The target is 30S ribosomal protein S1 from Bacteroidota, possibly a single domain of it: MVGFELTINEKKISATLAKGVVSIILTKVTNETTDSIDLNFGGLDLTKDENIQWYDNKLNVGDEILIKVKEIDVNTKPIEAKKKNIEEVNKEKIKTYNRLKKELEEEGLL

The starting binder is an antibody Fv: VH: QVQLVQSGAEVKKPGASVKVSCKASGYTYDNYNINWVRQAPGQGLEWMGEISFSRGYTYYDEKFQGRVTMTRDTSISTAYMELSRLRSDDTAVYYCARLDVIGGQYVYYWGQGTTVTVSS VL: DIQMTQSPSFLSASVGDRVTITCRASQSVDNLLAWYQQKPEKAPKRLIYKASNLLSGVPSRFSGSGSGTEFTLTISSLQPEDFATYYCQQTVSFPETFGQGTKLEIK

The predicted pose of the binder on its target:
Amino acid sequence: MVGFELTINEKKISATLAKGVVSIILTKVTNETTDSIDLNFGGLDLTKDENIQWYDNKLNVGDEILIKVKEIDVNTKPIEAKKKNIEEVNKEKIKTYNRLKKELEEEGLL
Amino acid sequence: QVQLVQSGAEVKKPGASVKVSCKASGYTYDNYNINWVRQAPGQGLEWMGEISFSRGYTYYDEKFQGRVTMTRDTSISTAYMELSRLRSDDTAVYYCARLDVIGGQYVYYWGQGTTVTVSS
Amino acid sequence: DIQMTQSPSFLSASVGDRVTITCRASQSVDNLLAWYQQKPEKAPKRLIYKASNLLSGVPSRFSGSGSGTEFTLTISSLQPEDFATYYCQQTVSFPETFGQGTKLEIK
């Protein structure tokens, strides 16, 4: 099954999901309090309803990253896998509905 | 130049716990991983686990069966390894080690080792 | 888990000899293989990373080669300070296992 193989310096992380999202995100943040480069290899497993992390760390100048799109036989063991909380998800949906409804009422559109 | 300085030797009884510290000195930053490796007398090197110093994520070798805990305190550049329910075959030298990647060059540091003796 | 097997376990040689130590992995580790030297009662010292790259300060008589499942460490002309135990380690996956070691002794 096609997914990502990440090589970061001396480590290799491979992952795919039958149903969900697999992502590798490289982020540079620079402001008055923060100056960092971050690499995240994560996913959302819709079969298990889990948020998964396979890699999460800061990077240094000189770090080397290689990403391959390839057939993945066995996923790297996650560093974290968290079950979705359906009650919290529904609570956020209700909050969004109420906020949008209020905005539309104030604008005279409802 | 970084130097990893570990806590001193310890003598423990079976069933006790030990907590070994590993302090980075010299020029340091928090963007590295600390590996813990042990060596029983006359034996080879045994990888125990790793902690991401900046993030605190851990991975342990399953052979330690929930007996190991790795932590860190970023404010004092110190990592810790705690091993509980000690047995006589946990007698070993315990090392911390880390890889730095500095301007594309790899530098690998080891602590001096901490001898833990488990005996009745 | 990936098993790392070194051969030989013991090697007896003379100063000036060329020696080769082999490390074999139970499955591919690509080039993510390190070599270490350890002298009695001292912490290990890393010699090689990514199969063939020498760390700074490591003498050029040391070299590493291989990829996949078979790797070698070579000392081209053995010096008195090279008598030690040598370990390979894979870093491709957790646990990052070591080989059992090769003790290099003076003949």

The site spans strands and loops rich in charged residues, chiefly N9 to K12 and D56 to E64, with D38, Q53 and the stretch around I79. Binder residues are marked heavy or light, and unmarked residues are the target's. Numbering is sequential along each chain and follows no antibody scheme. All structures and binding effects here are computed predictions, not measurements.

## Design 1

Q: What does heavy Y57E, in CDR-H2, do to the starting design?

A: Predicted binding is reduced. The tyrosine hydrogen-bonds to Q53 and D56 and rests against D56 and I79. Glutamate keeps the I79 contact but loses both bonds and puts a negative charge beside D56, so repulsion is a likely cause. The starting design remains the working design.

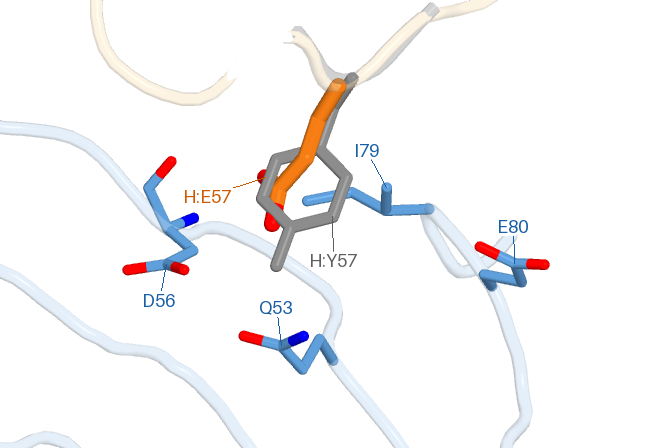
Heavy Y57E near Q53, D56, I79 and E80, with the old side chain gray, the new one orange and target residues blue. Dashes in these pictures mark polar contacts in a single prediction; the description keeps to bonds found in a majority of the models.

## Design 2

Q: How does heavy Y57N fare at the same position?

A: Predicted binding is essentially unchanged. Asparagine trades the ring's contacts for a hydrogen bond to the D56 backbone, while heavy S52 gains one to N57. This suggests that glutamate's charge matters more than the missing ring. The mutation is not kept.

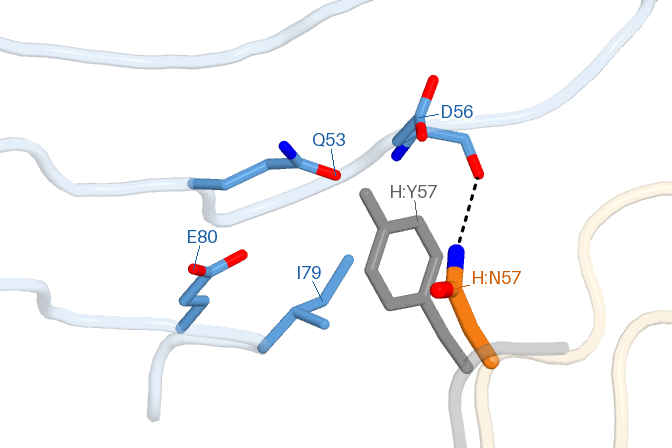
Heavy Y57N with Q53, D56, I79 and E80.

## Design 3

Q: What follows from two new lysines, heavy S54K + light L32K?

A: The pair is predicted to bind far worse and is dropped. In the working design, heavy S54 in CDR-H2 hydrogen-bonds to N57 and touches K58, while light L32 in CDR-L1 lies against E10 and K11. Each new lysine could be repelled by a target lysine, but the mutant cannot be placed reliably on the target, so this is conjecture.

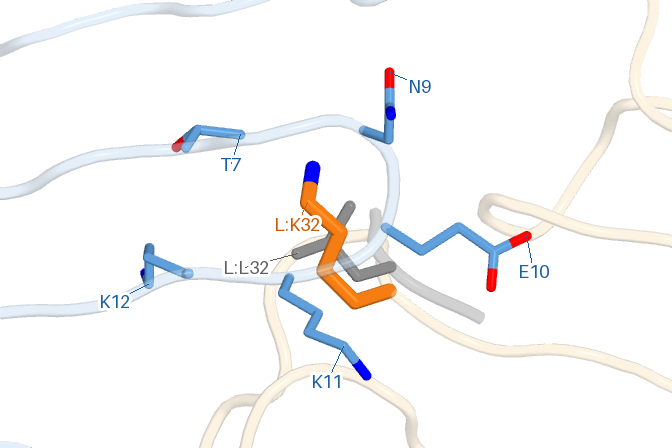
Light L32K with T7 and N9 to K12.

## Design 4

Q: What is the effect of light L32P + light K50V, in CDR-L1 and CDR-L2?

A: The predicted effect is negative. Proline touches K12 instead of E10 and K11. Valine only grazes E10, losing the lysine's salt bridge to E64 and hydrogen bond to the N9 backbone. Either mutation could be responsible, and neither is kept.

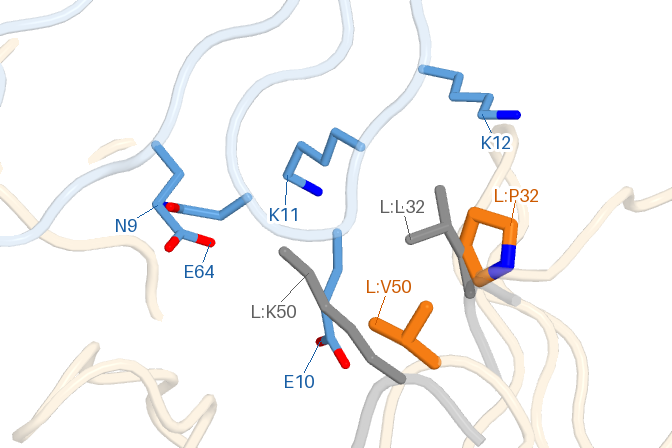
Light L32P + light K50V with N9 to K12 and E64.

## Design 5

Q: What happens when heavy G103Y adds a large side chain to CDR-H3?

A: Predicted binding is improved. The backbone hydrogen bond to V61 persists, and the tyrosine now also packs against that valine. Covering nonpolar surface that glycine cannot reach plausibly explains the gain. This becomes the working design.

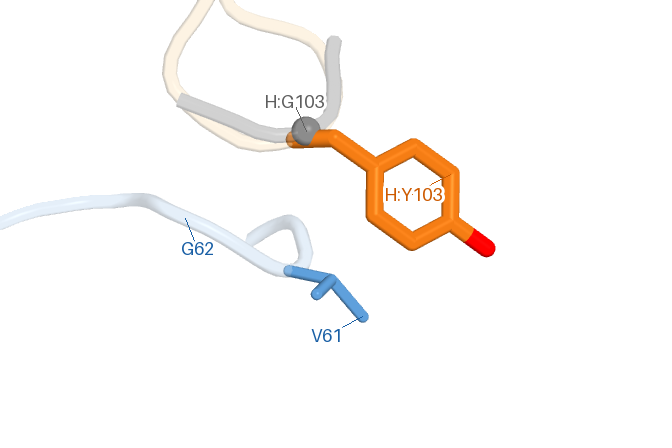
Heavy G103Y beside V61 and G62.

## Design 6

Q: How do two polar mutations in the CDR3 loops, heavy V101T + light F94N, perform?

A: Together they are predicted to boost binding. Threonine keeps valine's contact with N9 and hydrogen-bonds to D63, though a backbone bond to N60 disappears. Asparagine hydrogen-bonds to K11, which phenylalanine hardly reaches. Giving charged target residues polar partners may help, but the two contributions cannot be separated. Both join the working design.

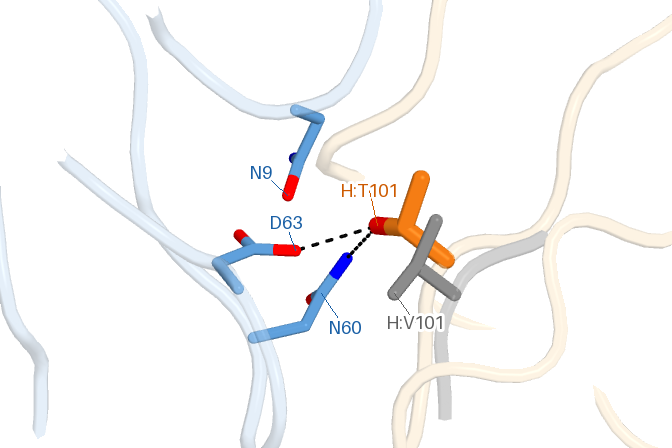
Heavy V101T with N9, N60 and D63.

## Design 7

Q: What does light L32F + light V92E, in CDR-L1 and CDR-L3, do?

A: It is predicted to impair binding and is discarded. Phenylalanine keeps E10 and reaches T7 and K12 but leaves K11, and light T91 stops packing against E10. Glutamate retains valine's backbone bond and packing with K12 without forming a salt bridge. The larger ring may disturb the fit, or the new charge may go uncompensated.

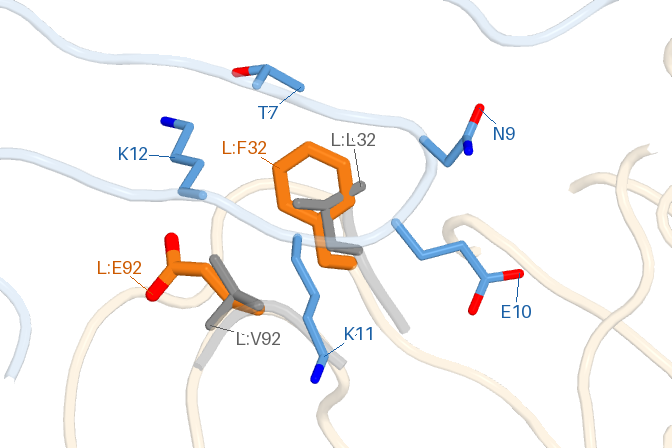
Light L32F + light V92E with T7 and N9 to K12.

## Design 8

Q: How does heavy Y57N behave in the present working design?

A: Again, predicted binding is about the same. Asparagine bonds to the D56 backbone in place of its side chain and still touches I79. Heavy N33 and heavy S52 gain hydrogen bonds to N57, perhaps offsetting the lost ring. The tyrosine stays.

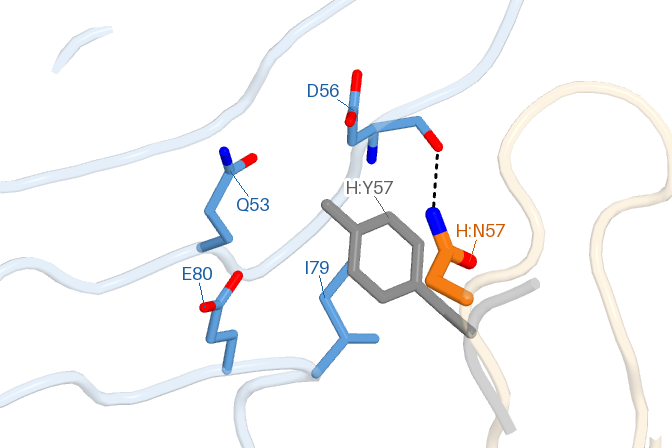
Heavy Y57N among Q53, D56, I79 and E80.

## Design 9

Q: What comes of heavy I102M + heavy Y106R in CDR-H3?

A: The predicted effect is neutral. Methionine extends isoleucine's N60 contact to V61. Arginine preserves tyrosine's contacts with N9 and E10 and adds a salt bridge to E10. However, heavy L99 loses E10 and heavy T101 loses N9, so gains and losses may cancel. Neither mutation is adopted.

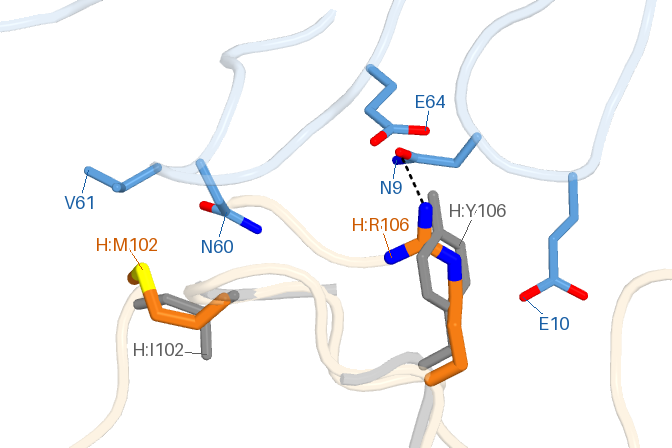
Heavy I102M + heavy Y106R with N9, E10, N60, V61 and E64.

## Design 10

Q: How does the conservative CDR-H2 pair heavy R55K + heavy Y57F compare?

A: It is predicted to bind about as well, and is not kept. Lysine reproduces arginine's salt bridges to D38 and D56, suggesting that either positive side chain suits this acidic patch. Phenylalanine lacks the hydroxyl that bonds to D56, but still lies against D56 and I79 and also reaches E80.

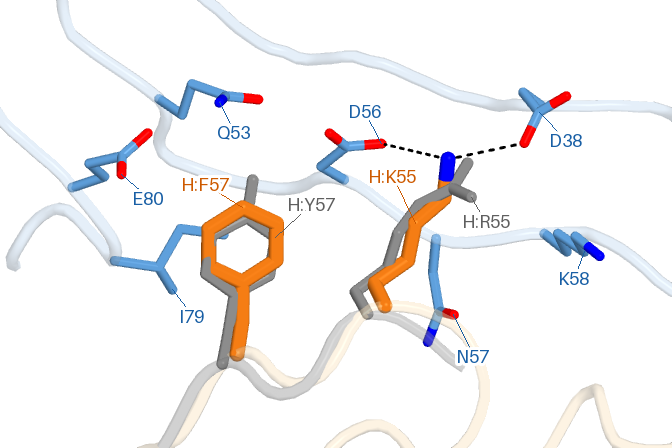
Heavy R55K + heavy Y57F with D38, D56, N57, I79 and E80.

## Design 11

Q: What if heavy Y103N + heavy Y106L removes two rings from CDR-H3?

A: Predicted binding is effectively unchanged. Leucine still packs against N9 and E10, without the hydrogen bond to N9. Asparagine loses V61 and finds no lasting partner. The contacts do not explain why this costs so little after the gain in design 5. The working design keeps both tyrosines.

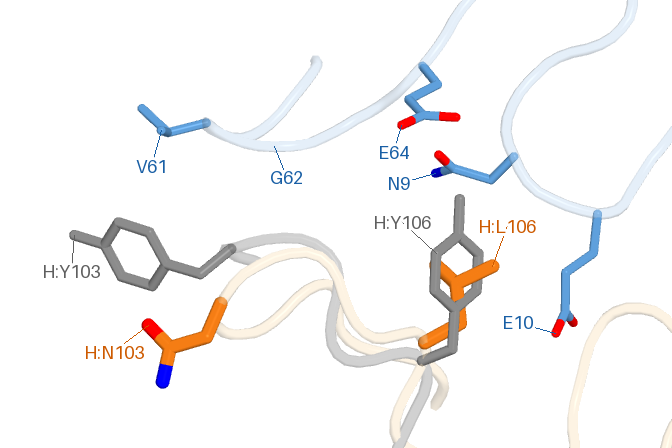
Heavy Y103N + heavy Y106L with N9, E10, V61, G62 and E64.

## Design 12

Q: What results from heavy T101Q + heavy Y103L in the same loop?

A: There is no clear change in predicted binding, and the pair is set aside. Glutamine exchanges threonine's N9 and D63 contacts for packing on G62 and a bond to its backbone. Leucine lets go of V61, while heavy Y106 gains a hydrogen bond to E64. The loop seems to have several comparable ways to meet the target.

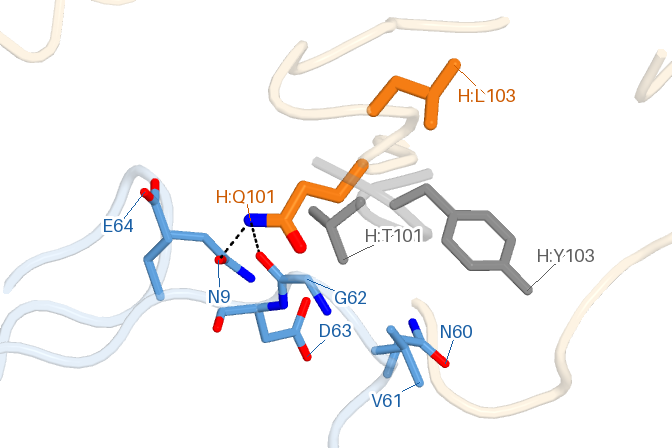
Heavy T101Q + heavy Y103L with N9 and N60 to E64.

## Design 13

Q: What is the effect of heavy Y29K + heavy T101I, in CDR-H1 and CDR-H3?

A: The predicted effect is positive, and both enter the working design. Lysine touches N60, as tyrosine does. Isoleucine gives up the D63 bond and packs against N9 and G62. Heavy Y106 engages E64 and light L32 reaches K12, while heavy I102 and heavy Y103 lose their contacts. The shifted packing may help, as may extra positive charge near an acid-rich site.

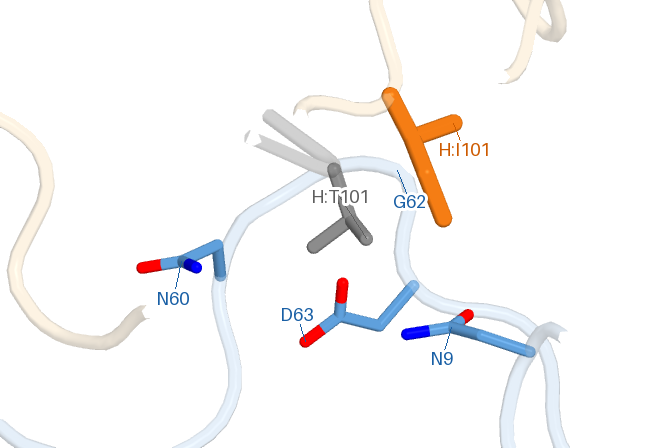
Heavy T101I with N9, N60, G62 and D63.

## Design 14

Q: How does heavy N33Q + heavy S54K, in CDR-H1 and CDR-H2, fare?

A: It is predicted to diminish binding and is dropped. Heavy position 33 only brushes the target with either residue. Lysine loses serine's hydrogen bond to N57 and lies against the positively charged K58. Heavy S54K also appears in design 3, making it the likelier cause, though it is never tested alone.

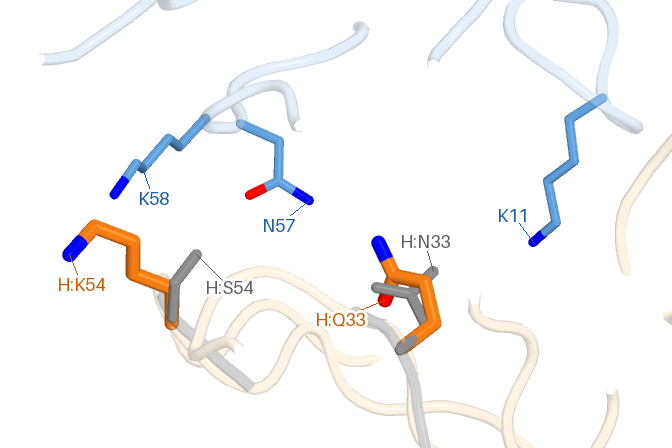
Heavy N33Q + heavy S54K with K11, N57 and K58.

## Design 15

Q: What happens when heavy I101T restores the threonine?

A: Predicted binding stays about level, and isoleucine is retained. Threonine regains the D63 hydrogen bond and keeps G62 but loses N9. Since the two residues appear interchangeable here, the gain in design 13 may owe more to heavy Y29K, although its unchanged N60 contact does not show why.

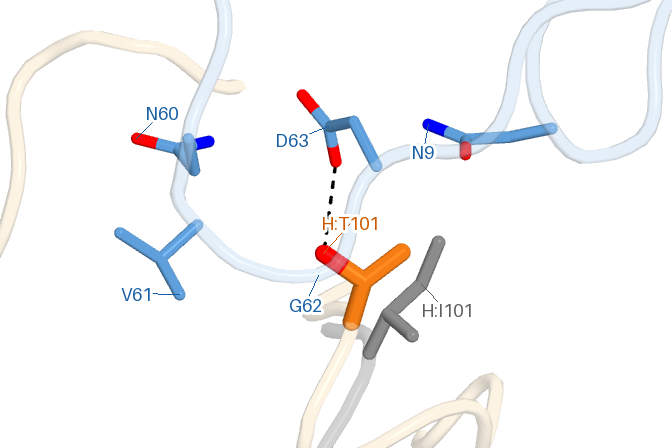
Heavy I101T with N9 and N60 to D63.

## Design 16

Q: What does light K50H + light T91W, in CDR-L2 and CDR-L3, do?

A: Predicted binding is greatly reduced, and neither mutation is kept. Both rings touch E10, but lysine's E64 salt bridge and N9 backbone bond vanish, as does threonine's bond to the E10 backbone. Light L32 and light E96 also stop packing against K11. Bulk apparently cannot replace these polar links, though the pair does not reveal which loss matters most.

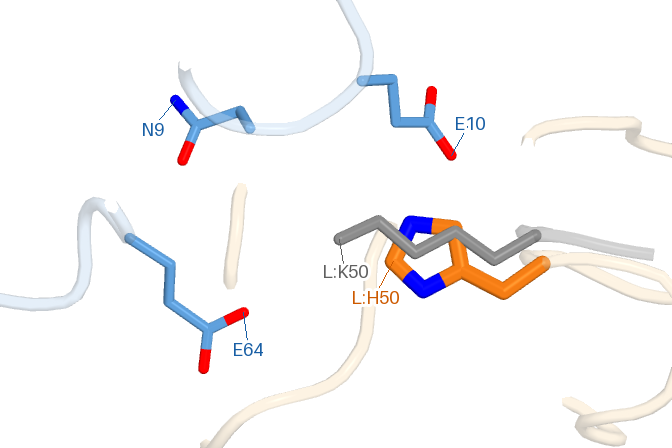
Light K50H with N9, E10 and E64.

## Design 17

Q: How does heavy S52N + heavy Y57N, in CDR-H2, perform?

A: It is predicted to bind worse and is discarded. Heavy N52 keeps serine's hydrogen bond to target N57, but heavy S54 loses its own. Heavy N57 lacks tyrosine's D56 and I79 contacts and scarcely meets the target. Because heavy Y57N alone is neutral in two earlier backgrounds, the larger residue at heavy 52, or the combination, probably unsettles the loop.

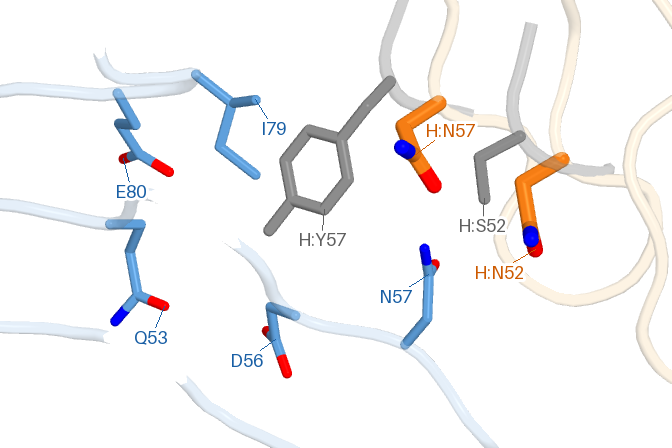
Heavy S52N + heavy Y57N with target Q53, D56, N57, I79 and E80.

## The resulting binder

The best overall is design 13, which carries heavy Y29K + heavy V101I + heavy G103Y + light F94N. It is predicted to bind far better than the start, and its interface is modelled with confidence.

Its sequence is: VH: QVQLVQSGAEVKKPGASVKVSCKASGYTKDNYNINWVRQAPGQGLEWMGEISFSRGYTYYDEKFQGRVTMTRDTSISTAYMELSRLRSDDTAVYYCARLDIIYGQYVYYWGQGTTVTVSS VL: DIQMTQSPSFLSASVGDRVTITCRASQSVDNLLAWYQQKPEKAPKRLIYKASNLLSGVPSRFSGSGSGTEFTLTISSLQPEDFATYYCQQTVSNPETFGQGTKLEIK

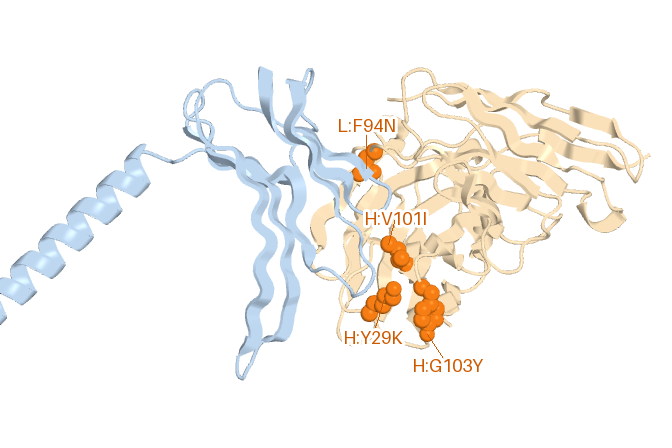
The whole final complex, with the target pale blue, the binder pale orange and side chains that differ from the start as orange spheres.

The predictions favor a binder that matches this site's charges and hydrogen-bonds to its backbone. Light R46 pairs with E10, light K50 with E64, and heavy R55 with D38 and D56, where lysine also appears to serve. Heavy E50 and light E96 meet K11, and light D30 meets K12, although these acids and light R46 are never varied. Light K50, light T91 and light V92 bond to the backbone between N9 and K12, with light L32 packed alongside and the polar light N94 bonding to K11. Small hydroxyl side chains at heavy 52 and heavy 54 suit target N57.

Other positions allow more choice. Heavy 57 accepts tyrosine, phenylalanine or asparagine, and heavy 101 takes isoleucine or threonine. Tyrosine is favored over glycine at heavy 103, though its V61 contact does not persist, and lysine probably helps at heavy 29.

The predictions disfavor an acid at heavy 57, beside D56. On the evidence of paired mutations, they also disfavor larger residues at heavy 52 and heavy 54, replacement of light L32, and trading the polar bonds of light K50 and light T91 for nonpolar or aromatic side chains.